Side-chain preferences of a minibinder against a DUF669 protein

The target is a DUF669 domain-containing protein from Eubacteriales, possibly a single domain of it. The site spans strands, helices and loops, and mixes charged side chains with aromatic and aliphatic ones. The binder has 93 residues in three helices. All structures and binding effects described here are computed, and none has been measured.

Target sequence: MKIQGIKGYTQERALIIGENNRLEAGNYICKILGVKCTDDKNGNPMLVIQYDIAEGEYKDYYQNLHKSKIETNKEAKYQGTKYQGMTGKSLKIYKGILTSLEKSNNIKLDGENGFDSEELKGKVFLGRFGEEEYLGDDNQIKTSTKLRYITSTDKKDLPILDKKALKDIPKQQANDSFYSVETNVEDDMLPF

Starting binder sequence: DKMKEIRQLVYRNARKSLDFIRKNVPKDDPKYRMLLENAREFFNDLYDRVEYYEESDGDEEKVYEYFKKKIKKFKKKLLKSVKKVLKEEKKKQ

The two are predicted to dock like this:
Amino acid sequence: MKIQGIKGYTQERALIIGENNRLEAGNYICKILGVKCTDDKNGNPMLVIQYDIAEGEYKDYYQNLHKSKIETNKEAKYQGTKYQGMTGKSLKIYKGILTSLEKSNNIKLDGENGFDSEELKGKVFLGRFGEEEYLGDDNQIKTSTKLRYITSTDKKDLPILDKKALKDIPKQQANDSFYSVETNVEDDMLPF
Amino acid sequence: DKMKEIRQLVYRNARKSLDFIRKNVPKDDPKYRMLLENAREFFNDLYDRVEYYEESDGDEEKVYEYFKKKIKKFKKKLLKSVKKVLKEEKKKQ
């Protein structure tokens, strides 16, 4: 017997009693899905780390989020991604990340002479996630929960991070008067 | 401070892009939420990249031009998408 289709079903949000659709701020065990090393725009090495939450109520959060989004938008990007500098001002933080991975996984990583990025695949860390401000769809300040720090898996009892505010938000009223006036030729006559 | 200029460039263009979608795309069009979501995701990625470059060494003017070009490319793509939605809405009448 065929079960009847329901108009509006596709547009409807699933309600699953006892589940939360939003990532809460907290400390979560994470796993690395993959790592690439590329040059940034200044020619400095940059890691692109793809990760997900490995256990608990938010297990596979970013993979599930991405799978849901690509159903309606094939160009949706994977949001479980961290850009990490490896040199200069970033070197101490980079070494802190490698040290945390060594401790969490009982491995050695040769930051001085290099190592194969495949050594990181499947390795675990503690991710410290906090609320961070962003500009929402209605020009209001909203928050989402993002990975802020990587540390070792023995640190799961650290306190929840404070909310991170946006820096240097411009004063607001000038936007409307500048939209319609004297478009910059470099902008190819964009209406906005 | 050049990084302040970069943050403000990103914020202003996020506002302009979201306002453009809200002003021009019918809210009952199925692509309205997708276009807003894509713009929000684009600018949230740019916020993450600003944080990356705050920690890096190098030519901040080159970084500014990188953000400017990246935003310009996105805004051209957004304009094409909105024009397509408006063309399809006109066909349904």

Each mutant is built on the best design so far and compared with it. Mutations always refer to the binder.

The first mutant, E41D, shortens a helix 2 glutamate that forms a salt bridge with target K69 and a hydrogen bond with target Q79. Should it be adopted, the target is predicted to be held about equally tightly. Aspartate keeps both interactions, so the charge probably matters more than the reach. The starting design stays.

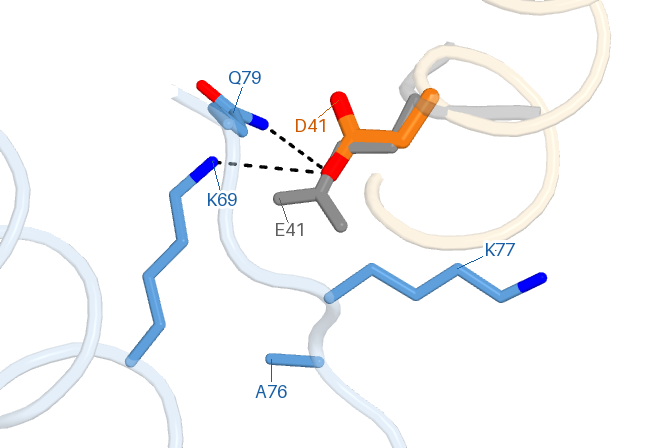
E41D beside target K69 and Q79, with the old side chain gray, the new one orange and target residues blue. Each close-up shows one of several predicted models, with close polar atoms joined by dashes; a bond that most other predictions lack is treated as absent in the text.

R22N, Y53N and G58Q come together. Binder R22 rests on target D138, Y53 lies against target D40 and hydrogen-bonds to the K41 backbone, and G58 grazes target N42. Following these mutations, predicted binding is reduced, and they are dropped. Q58 gains hydrogen bonds to target D40 and N42, but both asparagines lose their predecessors' contacts, and helix 2 loses hydrogen bonds to target Y83. The losses apparently outweigh the gain.

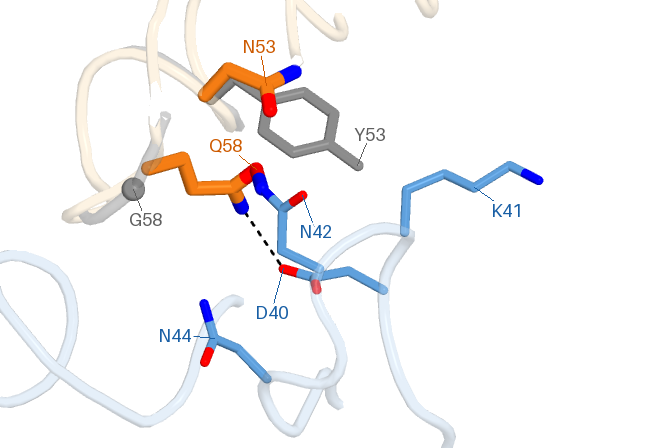
G58Q and Y53N beside target D40, K41, N42 and N44.

K4H replaces a helix 1 lysine that leans on target D168. Carrying it, the binder forms a weaker modelled interaction, so lysine stays. Histidine still touches D168 and even adds a hydrogen bond, so the contacts offer little explanation. Being mostly uncharged, it may complement aspartate less well.

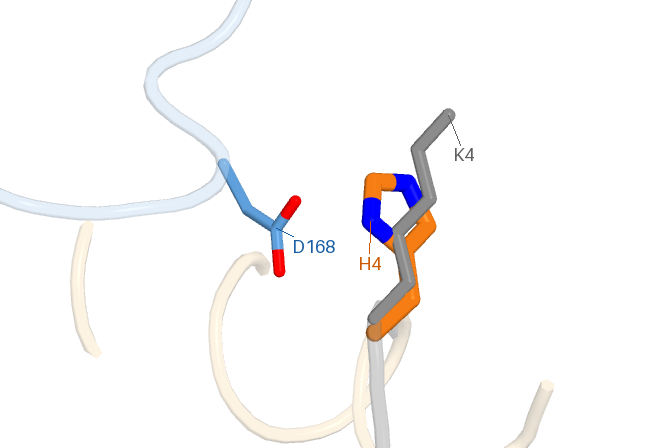
K4H beside target D168.

Y11S changes a helix 1 tyrosine that nestles among target L135, L166, D168, I169 and P170 and hydrogen-bonds to the K167 backbone. Benchmarked against the best design so far, the mutant ranks lower for predicted binding and is set aside. Serine only skims this patch, and is probably too small and polar to cover its hydrophobic side chains.

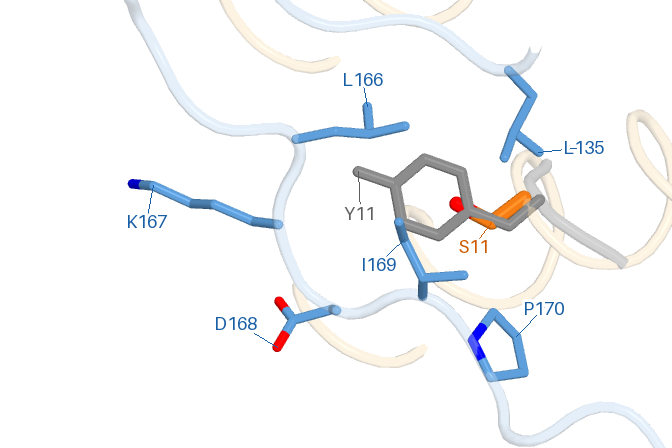
Y11S beside target L135 and residues L166 to P170.

Y11A, D19E and E51I alter the same tyrosine, an aspartate that brushes target Y179, and a glutamate that pairs with target K164 while lying near the like-charged E132. With these mutations, the modelled association seems to deteriorate sharply, and none is kept. No new side chain makes a lasting contact, and the binder shifts on the target. Losing the ring plausibly contributes, as with serine, though the lost salt bridge may count too.

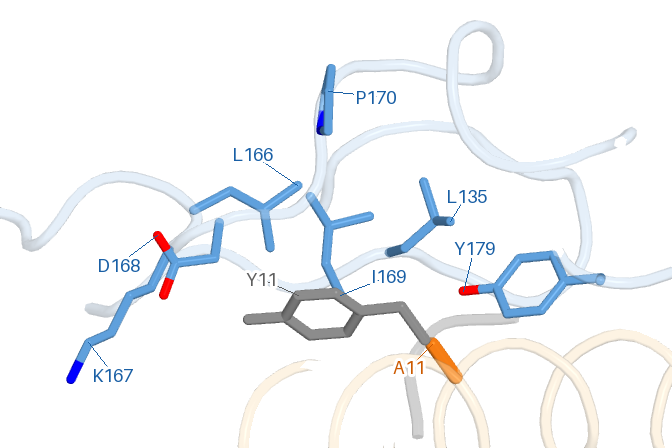
Y11A beside target L135, residues L166 to P170, and Y179.

The next mutant combines R12H, L36D and K75E. Binder R12 and L36 lightly touch target P170 and D137, respectively, while K75 in helix 3 lies on target L190 and F192 and hydrogen-bonds to the F192 backbone. Grafting these mutations onto the best design so far greatly loosens its predicted grip, so they are discarded. H12 only grazes the target, D36 sets a negative charge beside D137, and E75 loses the target's C-terminal tail. Binder F20 and L79 also leave target P191. Repulsion and release of the tail are both plausible causes.

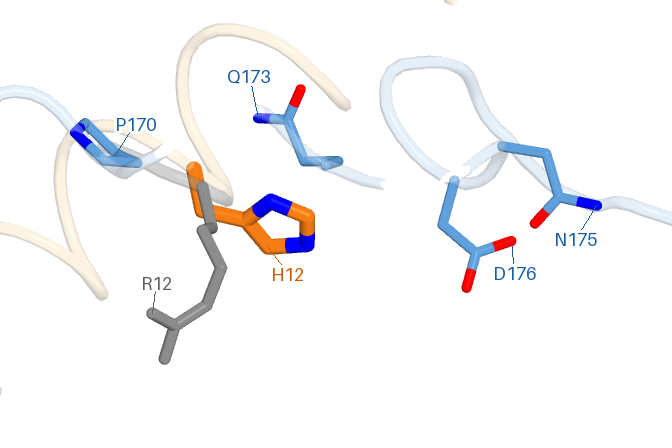
R12H beside target P170, Q173, N175 and D176.

N44E, E54L and E55H all fall in helix 2. Binder N44 just reaches target Y134 and K146, E54 skims target K89 and K167, and the E55 backbone hydrogen-bonds to target S90. Should these be adopted, the target is expected to be held far more weakly, and they are not retained. The mutant has no reliably placed complex, so there are no new contacts from which to read a cause.

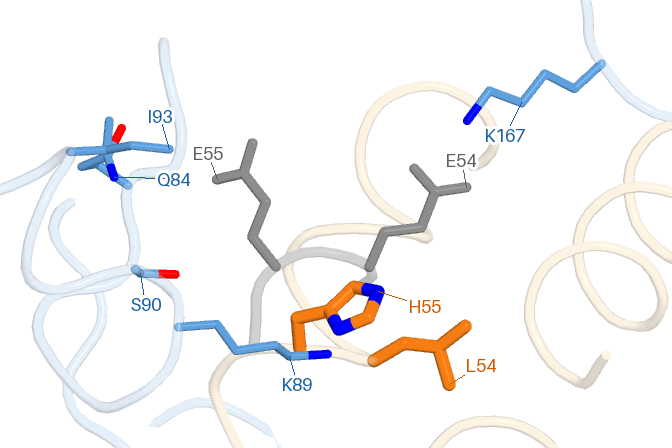
E55H and E54L, overlaid on the earlier design's pose, beside target K89, S90 and K167.

Y11F removes the hydroxyl from the tyrosine that covers the target's L166 and I169 patch and bonds to the K167 backbone. Following this mutation, predicted binding is enhanced, and the mutant becomes the best design so far. Phenylalanine gives up the hydrogen bond but stays against target L166, D168, I169 and P170. Taken with serine and alanine, this suggests that the patch rewards a large hydrophobic ring and has little need of the hydroxyl. Contacts also change along helix 2, so the effect may not be wholly local.

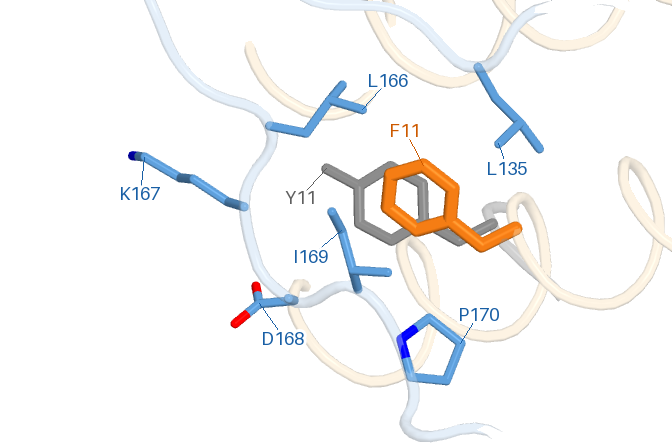
Y11F beside target L135 and residues L166 to P170.

L18Y and K62I change a helix 1 leucine resting on target D137 and a helix 3 lysine that hydrogen-bonds to the target K41 backbone. Carrying both, the binder forms a stronger predicted interaction, and both go forward. Y18 spreads across target L135, G136 and D137, and binder F11 now reaches L135 too, whereas I62 only brushes target K41 and N42. A broad ring may suit the exposed backbone around a glycine, but neither mutation is tested alone.

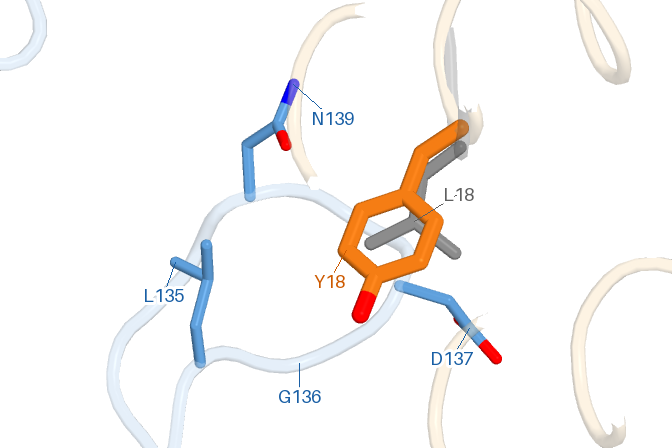
L18Y beside target L135, G136, D137 and N139.

F11V, Y52W and E54Q follow. Binder F11 covers the hydrophobic patch, Y52 hydrogen-bonds to target D40 while fitting against M46, Y83, Q84 and G85, and the E54 backbone bonds to target K89. Benchmarked against the best design so far, this mutant ranks far lower for predicted binding and is abandoned. V11 retains only target P170, W52 engages only target Y83, and Q54 has no stable partner. Valine is probably too small and tryptophan may be too bulky, although their effects cannot be separated.

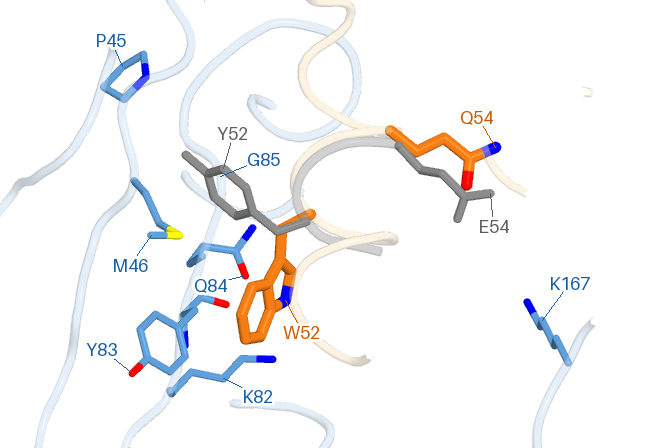
Y52W and E54Q beside target M46, Y83, Q84, G85 and K167.

R22I and R33K replace arginines that now both engage target D137, R22 through a hydrogen bond to its backbone and R33 through a salt bridge. With these mutations, the computed association seems to deteriorate, so the arginines stay. I22 scarcely reaches D137, and K33 makes no persistent contact despite keeping the charge. This acidic loop may favor arginine's reach and broad hydrogen-bonding head.

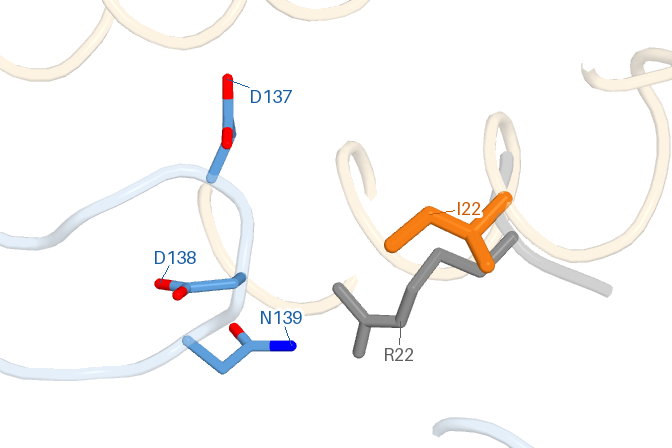
R22I beside target D137, D138 and N139.

F20Y adds a hydroxyl to a helix 1 ring lying against target P191 and F192. Grafting it onto the best design so far leaves the predicted grip essentially unchanged, and phenylalanine is kept. Tyrosine touches the same residues, suggesting that the shared ring does the work.

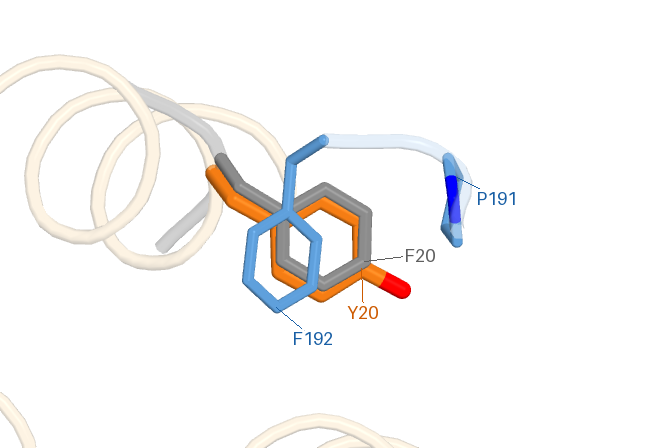
F20Y beside target P191 and F192.

E37D, N44Q and Y47K alter helix 2. Binder E37 grazes target N73 and D137, N44 now rests on target Y134, and Y47 lies on target L166 and hydrogen-bonds to the K167 backbone. Should these be adopted, the target is predicted to be held more tightly, and the mutant becomes the best design so far. K47 keeps the L166 contact and forms a salt bridge with target E132, though it lies near the like-charged K146. Q44 stays on Y134, D37 sits near the negative D137, and binder D45 regains a hydrogen bond to target Y83. The new salt bridge is a plausible source of the gain, but it is not isolated.

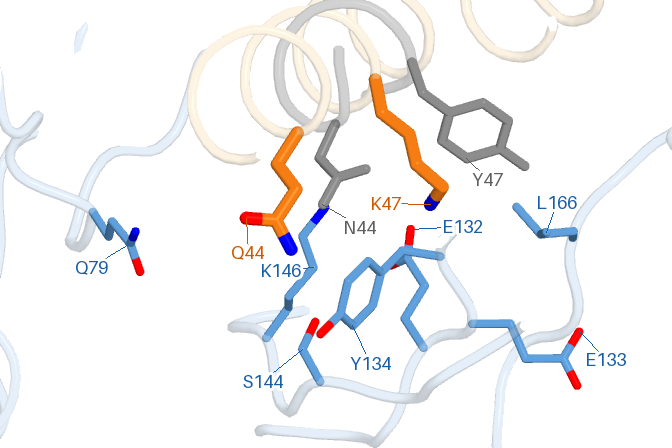
Y47K and N44Q beside target E132, Y134, K146 and L166.

D45I and D57T replace two aspartates. Binder D45 touches and hydrogen-bonds to target Y83, while D57, in the loop after helix 2, bonds to target N44 and the K89 backbone. Following these mutations, predicted binding is greatly reduced, and both aspartates stay. No dependable complex emerges, so the cause is uncertain. Isoleucine's side chain cannot form the bond to Y83, and branched threonine might reshape the loop.

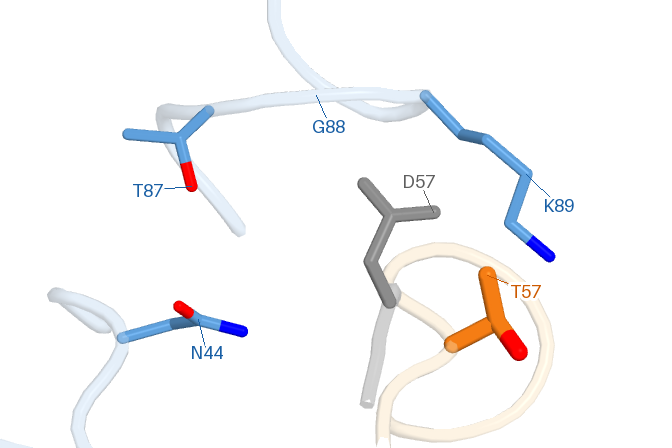
D57T, overlaid on the earlier design's pose, beside target N44, T87, G88 and K89.

F20Y is tried again on the updated design, where F20 still lies against target P191 and F192. Carrying it, the binder forms a predicted interaction that roughly matches that of the best design so far. The contacts at this position again persist and the hydroxyl appears to add nothing, so phenylalanine remains.

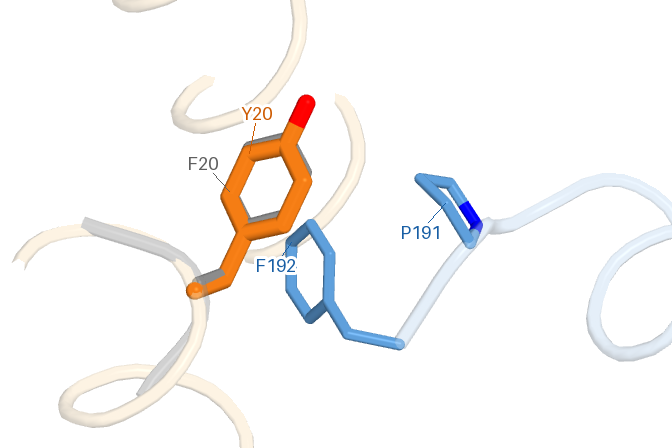
F20Y in the updated design beside target P191 and F192.

The best design overall carries Y11F, L18Y, E37D, N44Q, Y47K and K62I. Its predicted binding is far better than that of the starting design, and its interface is modelled with confidence.

Final binder sequence: DKMKEIRQLVFRNARKSYDFIRKNVPKDDPKYRMLLDNAREFFQDLKDRVEYYEESDGDEEIVYEYFKKKIKKFKKKLLKSVKKVLKEEKKKQ

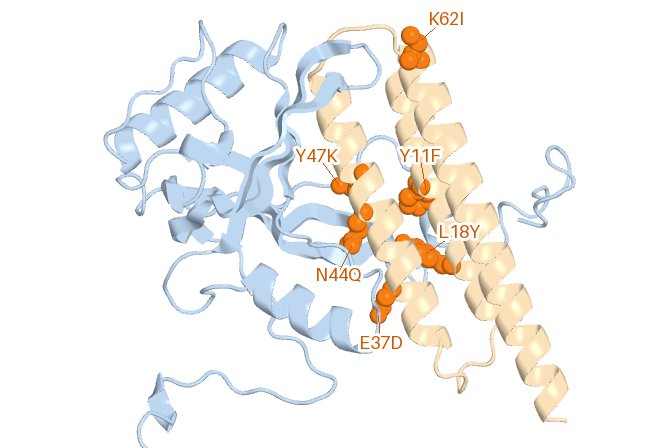
The final complex, with the target pale blue, the binder pale orange and side chains that differ from the start as orange spheres.

The predictions favor aromatic rings on helix 1. The clearest case is phenylalanine at binder position 11, against target L135, L166 and I169, while position 20 accepts phenylalanine or tyrosine against the target's tail. Binder position 4 prefers lysine to histidine beside target D168, and position 41 accepts either acid opposite target K69.

With less certainty, because these positions change only in groups, the predictions favor tyrosines at binder positions 18, 52 and 53, arginines at 22 and 33 facing target D137, lysine at 47 opposite target E132, lysine at 75 on the tail, and aspartates at 45 and 57. They disfavor small side chains at position 11, and combinations that strip contacts from the target's tail, its D137 loop or the surface around its D40 and Y83.